A lysine stands out on one strand of the target, the Sushi domain of the inactive serine protease PAMR1 from Xenopus tropicalis, with aromatic side chains and a glycine-containing loop nearby. The binder is an antibody Fv. All structures and binding outcomes here are computed predictions, and none has been checked by experiment.

Target sequence: KSCKDPGAPMNGYRKLPDGAGLSLANHIKVGFKIHYFCNNSYVLSGNQERACLQGAQWSGKQPVCIK

Starting design: VH: EVQLVESGGGLVQPGGSLRLSCAASGFTLSDYDINWVRQAPGKGLEWVGEIFMDGDKTTTHYAESVKGRFTISRDDSKNSLYLQMNSLKTEDTAVYYCARGGLVVSGGDYKRDGKPPWGQGTTVTVSS VL: DIVMTQTPLSLSVTPGQPASISCKSSQSLVSSSGTNYLNWVLQKPGQSPQRLIYEASKRHSGVPDRFSGSGSGTDFTLKISRVEAEDVGVYYCMQSLGTYTFGQGTKLEIK

The predicted pose of the binder on its target:
């Protein structure tokens, strides 16, 4: 089971464990996390990380990057 | 077999330019965060920069010490990446490595493909 | 850039004895969810770096349980409970909060 890439937040980016890319329709396996970061001058508000849960849905909500 | 091979190192004068290459085999570069790391003679490791795909967008980041002088790029048709180094300083003298994976952002073996590959490095010497 | 400071820069340890390495960051590495973006790697003589610890305290696959990491925020520690000959090399802490920075390294030798 896997979760679909939820996309990057505005003014931010995300990374996977072991540096695996989120390019081109990749699916994230259950139990792994996406880690979120903001571009320079922005501060992350919300979840720094989201896990792909059993049932193939993401924990929490996508964070926002606020100036 | 998963491999990264650096090339393009050499002797260059301060203020000069040099382009390093990193050729990948056994995996697709655009599927991974790829890093340049350098090690000056007798010194520790220093992160130089990274390139990765964030959805359809190519993203790069650089250490402050090289920002504005170095540029990382990728040619997907050749499964290769490059480090363009401009305005070189004697402090840039080092062995340069390319390495697959976000150096250890978060644990676990997402792809279960074994050891994260590093190349054997290519040497850049900046001196008069 | 976030500055990572290691102490000591060199250790000489009798086999079977413990070792401890400190790492301090210039900025907090802990997220609001409690994740510490701090890693430990080992570069053995003549080899590329290998992963030891991620998220401050979690061992990578295949890393012996004599290695343990602790700490949060700005202060972190790597401990080796019983040093073995194969543990020689240079240990680096590395922050991974968005981008990356290595500490100066700590050279571990057997005496």
């Amino acid at each position: 089971k896997s979760c679909k890439d939820p996309g990057a937040p505005m003014n931010g980016y995300r990374k996977l464990p072991d540096g695996a890319g989120l390019s081109l329709a990749n699916h994230i396996k259950v139990g792994f996390k996406i880690h979120y970061f903001c571009n320079n001058s922005y501060v992350l508000s919300g979840n720094q990380e989201r896990a792909c849960l059993q049932g193939a849905q993401w924990s929490g909500k996508q964070p926002v990057c606020i100036k | 077999e998963v491999q990264l091979v650096e090339s393009g190192g050499g002797l260059v004068q301060p203020g000069g330019s040099l382009r390093l290459s990193c050729a990948a085999s056994g995996f697709t570069l655009s599927d991974y965060d790829i890093n340049w790391v350098r090690q000056a003679p007798g010194k520790g490791l220093e992160w130089v920069g990274e390139i990765f795909m964030d959805g359809d967008k190519t993203t790069t980041h650089y250490a402050e010490s090289v920002k504005g002088r170095f540029t990382i790029s990728r040619d997907d048709s050749k499964n290769s990446l490059y480090l363009q180094m401009n305005s070189l300083k004697t402090e840039d003298t080092a062995v340069y490595y390319c390495a697959r994976g976000g150096l250890v952002v978060s644990g676990g073996d997402y792809k279960r493909d074994g050891k994260p590959p590093w190349g054997q490095g290519t040497t850049v010497t900046v001196s008069s | 850039d976030i500055v990572m400071t290691q102490t000591p820069l060199s250790l000489s340890v009798t086999p079977g004895q413990p070792a401890s390495i400190s790492c301090k960051s210039s900025q907090s590495l802990v997220s609001s969810s409690g994740t510490n973006y701090l890693n430990w790697v080992l570069q053995k003589p003549g080899q590329s770096p290998q992963r030891l610890i991620y998220e401050a305290s979690k061992r990578h696959s295949g890393v012996p349980d004599r290695f343990s990491g602790s700490g949060s925020g700005t202060d972190f520690t790597l401990k080796i409970s019983r040093v073995e000959a194969e543990d020689v090399g240079v240990y680096y802490c590395m922050q991974s909060l968005g981008t990356y920075t290595f500490g100066q390294g700590t050279k571990l030798e057997i005496k």

Numbering is sequential along each chain. Binder residues are marked heavy or light, and all others belong to the target. At the start, that lysine, Lys15, forms a salt bridge with heavy Glu50 and lies against heavy Phe52. Each mutant is built on and compared with the working design, the best so far, whose sequence changes only where stated.

What happens with heavy Asp109→Tyr and light Tyr100→Met, given that the aspartate lies near the similarly charged Asp18 and the old tyrosine hydrogen-bonds to Lys15?

The mutant is expected to be a far weaker binder. It has no reliable placement on the target, so its contacts cannot be read. Losing the bond to Lys15 may outweigh any relief of charge repulsion.

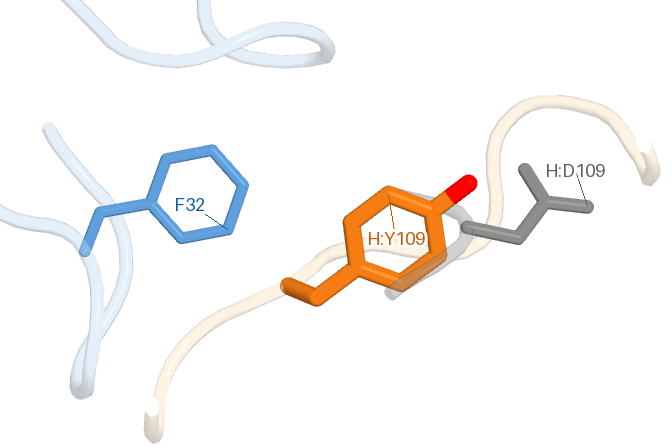
Heavy Asp109→Tyr near Phe32, with the earlier binder overlaid on the new pose, the old side chain gray, the new one orange and target residues blue. Dashes in these pictures mark polar contacts in a single prediction; some don't hold up in repeat predictions, and the text doesn't count them.

How does heavy Gly102→Asn, at a position grazing Asp18 and Gly19, fare alongside light Tyr100→Leu, at the same Lys15 partner?

Computed binding probably goes down. The asparagine hydrogen-bonds to Asp18, but the leucine finds no lasting contact, and the binder shifts, rearranging its backbone bonds to the target loop. Like methionine, leucine has no hydroxyl to offer Lys15, a plausible cost.

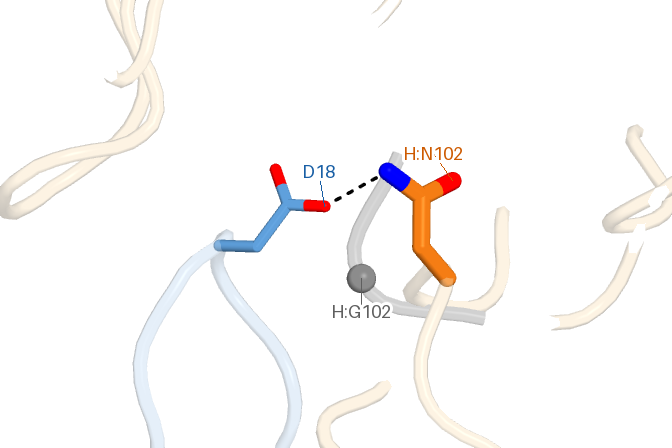
Heavy Gly102→Asn beside Asp18, with the earlier binder overlaid on the new pose.

Heavy Asp31 shares a backbone hydrogen bond with Gly21, and heavy Tyr110 rests against Phe32. What follows from heavy Asp31→Leu and heavy Tyr110→Phe?

Predicted binding is about the same. The backbone bond survives, as it needs no particular side chain. The phenylalanine reaches Leu16, Pro17, Asp18 and Ala20 as well as Phe32, but contacts lost elsewhere with Ser23 and Phe37 may offset this.

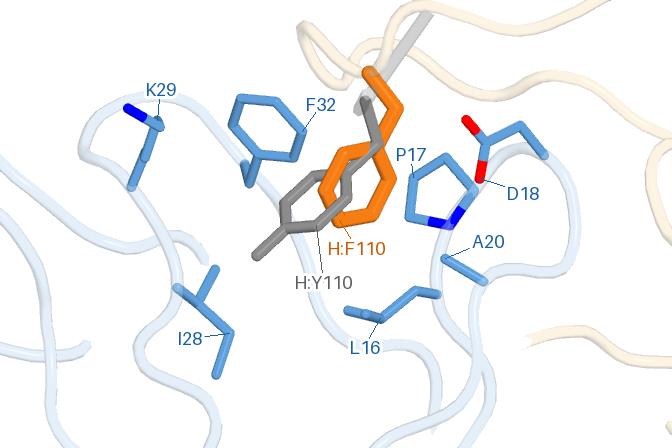
Heavy Tyr110→Phe among Leu16, Pro17, Asp18, Ala20 and Phe32.

Light Ser31 touches Gln48, light Ser96 brushes Phe37, and light Tyr37 hydrogen-bonds to His35 while lying against His35, Phe37 and Gln48. What do light Ser31→Leu, light Tyr37→Asn and light Ser96→Leu do?

The modelled interface probably deteriorates. In a shifted pose, light Leu31 meets His35, Gln48 and Glu49, and light Leu96 meets Asp18. The asparagine keeps the His35 bond but none of the ring's packing, which the leucines may be unable to replace.

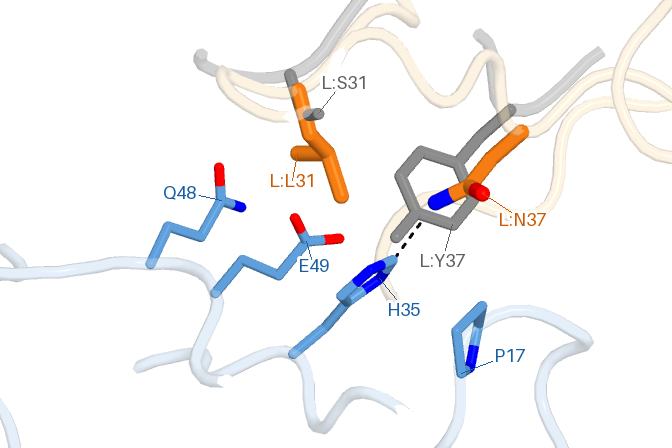
Light Tyr37→Asn and light Ser31→Leu with Pro17, His35, Gln48 and Glu49, the earlier binder superimposed on the new pose.

What about heavy Asp109→Gly, which removes the acid near Asp18, together with heavy Tyr110→Leu at the Phe32 contact?

This mutant is predicted to bind more weakly. The leucine still touches Phe32 and the glycine holds nothing, while the binder moves and the light chain loses hydrogen bonds to His35 and Glu49. A change in the shape of CDR-H3 may be disturbing the neighbouring chain's fit.

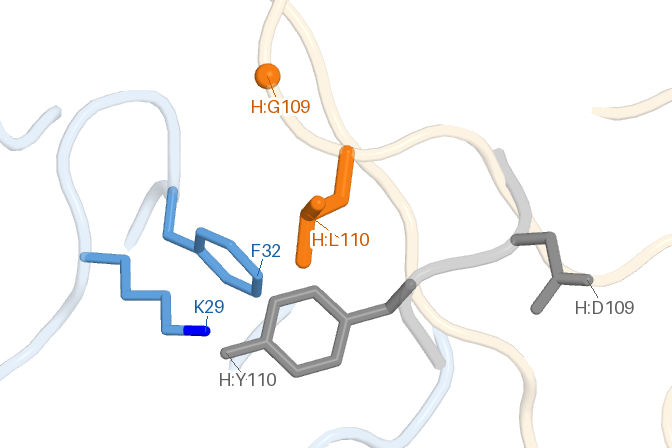
Heavy Tyr110→Leu and heavy Asp109→Gly near Lys29 and Phe32, the earlier binder superimposed on the new pose.

Heavy Asp54 lies against Tyr13 and forms a salt bridge with Arg14. How does heavy Asp54→Ile perform with heavy Tyr110→Glu, again at the Phe32 contact?

Computed binding is essentially level. The pose changes, the isoleucine nestles against Gly7, Ala8, Tyr13 and Arg14, and the glutamate has no stable partner. Broader packing may compensate for the missing salt bridge.

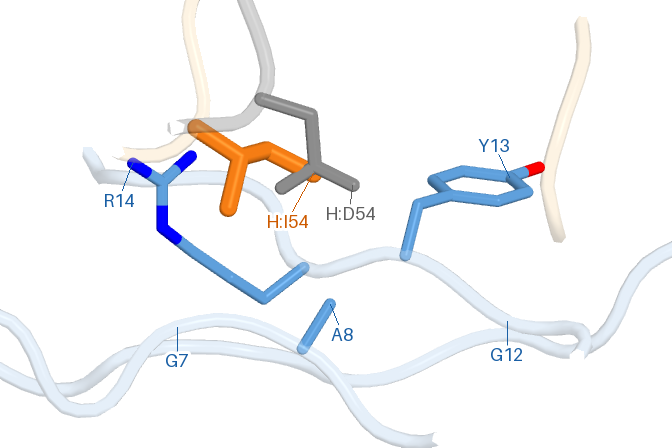
Heavy Asp54→Ile with Gly7, Ala8, Gly12, Tyr13 and Arg14.

Heavy Val104, in CDR-H3, makes no persistent contact with the target. What is the effect of heavy Val104→Gly alone?

The mutant is predicted to bind more tightly and becomes the working design. Glycine makes no persistent contact either, so the contacts do not explain the gain. Its backbone freedom may let the loop settle more comfortably.

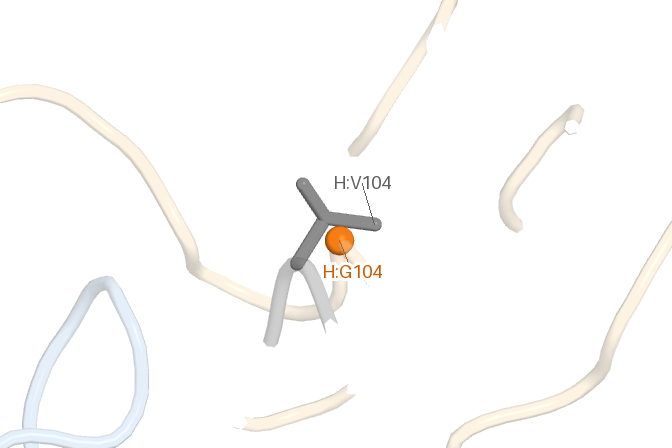
Heavy Val104→Gly, with no target residue near enough to draw.

What results when heavy Lys111→Tyr, at a glancing contact with Asp18, accompanies light Tyr100→Leu, at the hydrogen bond to Lys15?

By the model, this mutant is far less likely to bind. The binder is displaced, with the new tyrosine against Leu16 and Ala20 and the leucine only skimming Asp18 and Gly19. The recurring setbacks suggest that light Tyr100 matters, although it is never replaced alone.

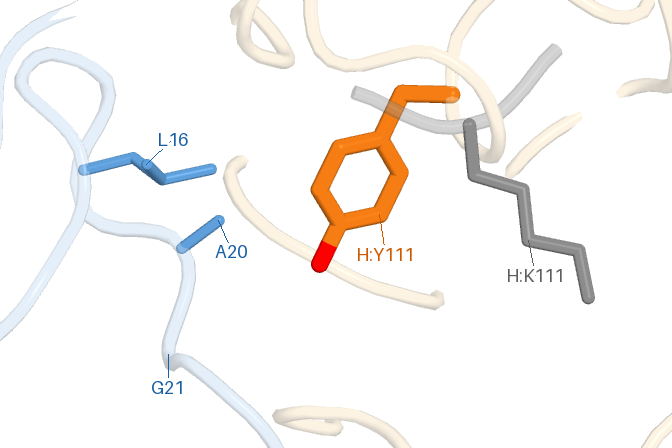
Heavy Lys111→Tyr with Leu16, Ala20 and Gly21, the earlier binder overlaid on the new pose.

Heavy Asp33 touches Gly19 and shares a backbone hydrogen bond with it, while heavy Val105 has no regular partner. Where do heavy Asp33→Ile and heavy Val105→Lys lead?

The modelled interface deteriorates. The isoleucine keeps the backbone bond and lies against Lys15, Gly19 and Ala20, and the new lysine hydrogen-bonds to Asn26. However, the pose moves and heavy Asp31 lets go of Gly21 and Leu24. A hydrocarbon may suit the surroundings of Lys15 less well than an acid.

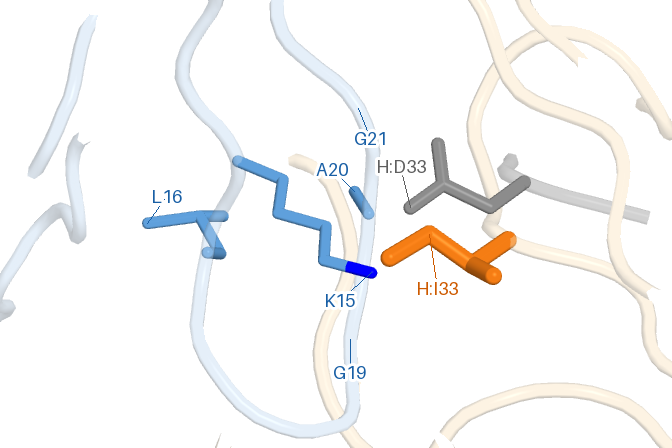
Heavy Asp33→Ile with Lys15, Leu16, Gly19, Ala20 and Gly21.

Heavy Gly101 grazes Asp18 and Gly19, and light Tyr37 now hydrogen-bonds to Glu49 in addition to its earlier contacts. What comes of heavy Gly101→Lys and light Tyr37→His?

A weaker binder is expected. In an altered pose, the new lysine touches Gly19 but brings positive charge near Lys15, and the histidine trades all the tyrosine's contacts for a bond to Asp18. Repulsion, lost aromatic packing or both could be responsible.

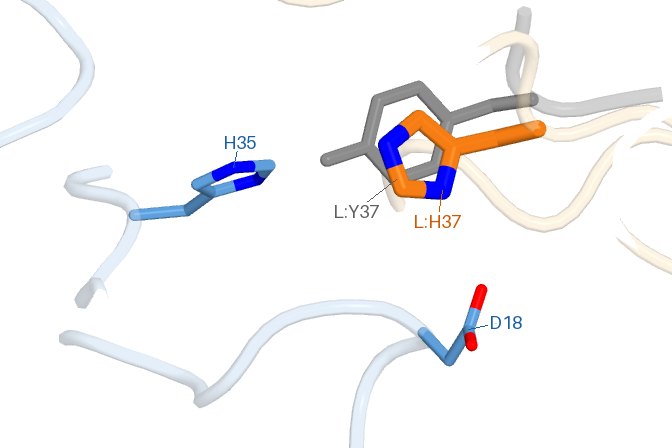
Light Tyr37→His with Asp18 and His35, the earlier binder overlaid on the new pose.

Heavy Asp33 holds Gly19, heavy Met53 rests on Ser23, and heavy Arg112 has no lasting target contact. How do heavy Asp33→Glu, heavy Met53→Leu and heavy Arg112→Lys fare?

Computed binding goes up slightly, and all three replacements enter the working design. The glutamate keeps Gly19 and adds a salt bridge to Lys15, plausibly because it reaches one carbon farther. The leucine makes a backbone bond with Leu22, and the new lysine stays unengaged. Either added bond could contribute.

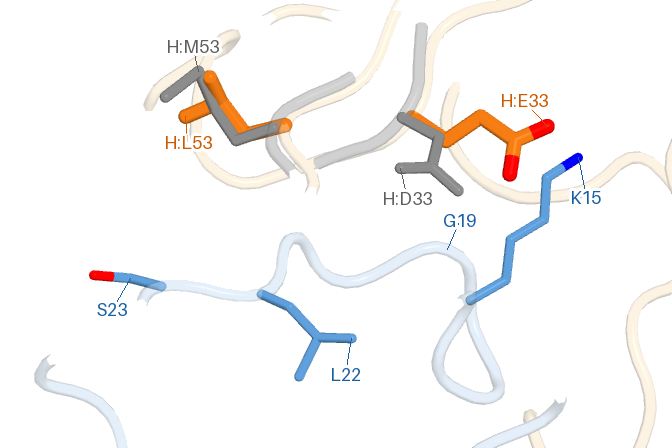
Heavy Asp33→Glu and heavy Met53→Leu with Lys15, Gly19, Leu22 and Ser23.

Light Ser31 and light Ser33 both hydrogen-bond to Glu49 here, and the former also touches Gln48. What happens with light Ser31→Gln and light Ser33→Asn?

The modelled interface is about as good as before. Both amides touch Gln48, but only the asparagine bonds to Glu49, and light Tyr37 loses its own bond to that acid. New heavy-chain contacts may balance these losses.

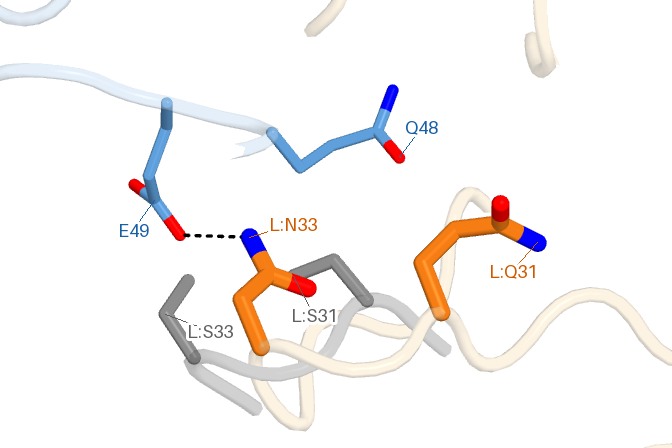
Light Ser33→Asn and light Ser31→Gln beside Gln48 and Glu49.

What follows from heavy Gly102→Ile, at the fringe of Asp18 and Gly19, together with light Leu97→Asn, where the leucine leans on Phe37?

This mutant is expected to be a stronger binder, and both replacements are kept. The isoleucine has no consistent contact and the asparagine only brushes Phe37 and Gln48, but heavy Val105 now settles against Lys15 and Phe37. The benefit may be indirect, through a rearranged CDR-H3.

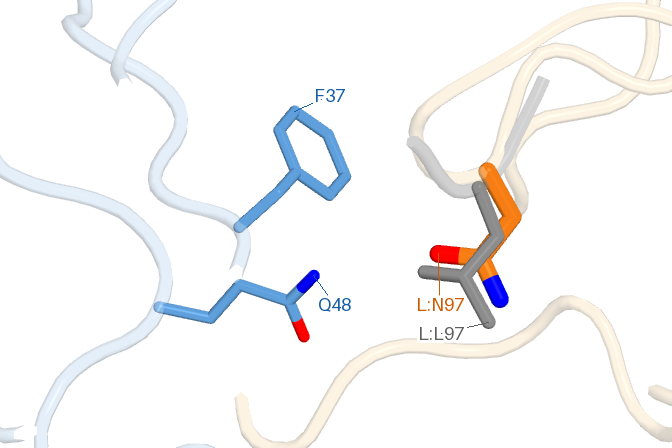
Light Leu97→Asn near Phe37 and Gln48.

Heavy Gly101 lightly touches Asp18, and light Thr35 lies against Glu49 and hydrogen-bonds to it. What do heavy Gly101→Leu and light Thr35→Asn bring?

The modelled interface improves, and the working design takes both. The asparagine preserves the threonine's contacts, while the leucine has no firm partner. As the pose adjusts, heavy Tyr32 gains packing against Ala20, heavy Glu33 against Lys15 and heavy Leu53 against Gly21, though heavy Val105 loses some. This reseating may explain the gain, and leucine, unlike lysine at this position, brings no charge to repel Lys15.

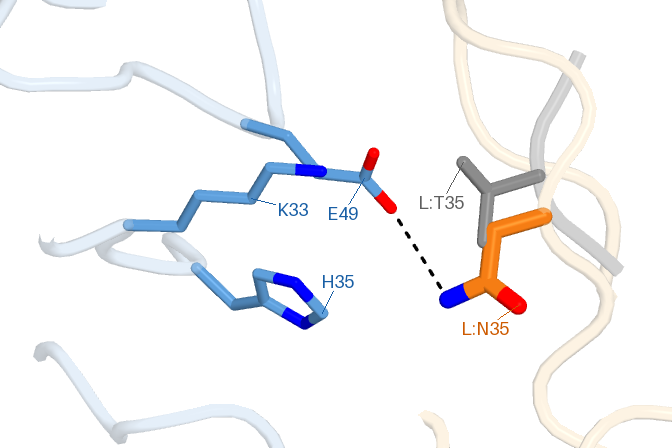
Light Thr35→Asn with Lys33, His35 and Glu49.

Heavy Glu33 pairs with Lys15 through its side chain and Gly19 through its backbone, whereas heavy Thr58 has no regular target contact. What is the result of heavy Glu33→Thr and heavy Thr58→Ser?

The mutant is predicted to bind far more weakly. The new threonine keeps the backbone bond and adds another hydrogen bond to Gly19, but the Lys15 salt bridge is gone. Since the serine remains unengaged, the missing acid is the likelier cause.

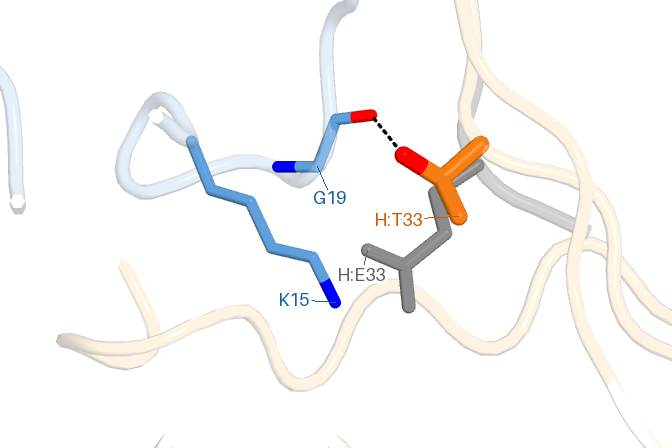
Heavy Glu33→Thr beside Lys15 and Gly19.

The best design overall carries Asp33→Glu, Met53→Leu, Gly101→Leu, Gly102→Ile, Val104→Gly and Arg112→Lys in the heavy chain, and Thr35→Asn and Leu97→Asn in the light chain. Its interface is modelled with confidence, and it is expected to be a far stronger binder than the start.

Final design: VH: EVQLVESGGGLVQPGGSLRLSCAASGFTLSDYEINWVRQAPGKGLEWVGEIFLDGDKTTTHYAESVKGRFTISRDDSKNSLYLQMNSLKTEDTAVYYCARLILGVSGGDYKKDGKPPWGQGTTVTVSS VL: DIVMTQTPLSLSVTPGQPASISCKSSQSLVSSSGNNYLNWVLQKPGQSPQRLIYEASKRHSGVPDRFSGSGSGTDFTLKISRVEAEDVGVYYCMQSNGTYTFGQGTKLEIK

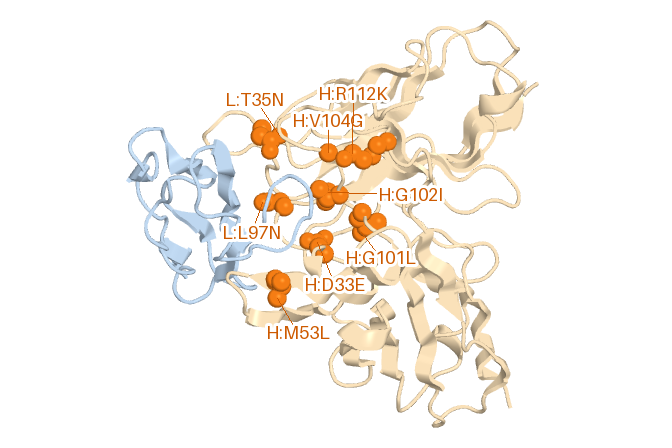
The final complex, with the target pale blue, the binder pale orange and side chains that differ from the start as orange spheres.

For this target, the predictions favor surrounding Lys15 with acids, heavy Glu33 and heavy Glu50, while the ring of heavy Phe52 covers both Lys15 and Tyr13. The loop from Gly19 to Leu24 is held largely by backbone bonds from heavy positions 31, 33, 53, 55 and 56, so backbone placement probably counts most there. On the light chain, the predictions favor a tyrosine at position 37 against His35, Phe37 and Gln48, with small polar side chains at 31, 33 and 35 bonding to Glu49.

In CDR-H3 they favor heavy Gly104 and accommodate hydrophobic residues at heavy 101 and 102, perhaps for loop shape. They argue against removing the acid at heavy 33, putting positive charge near Lys15, or replacing light Tyr37 or light Tyr100, although the latter is not among the final contacts. Each of these cautions is inferred from mutants with more than one replacement.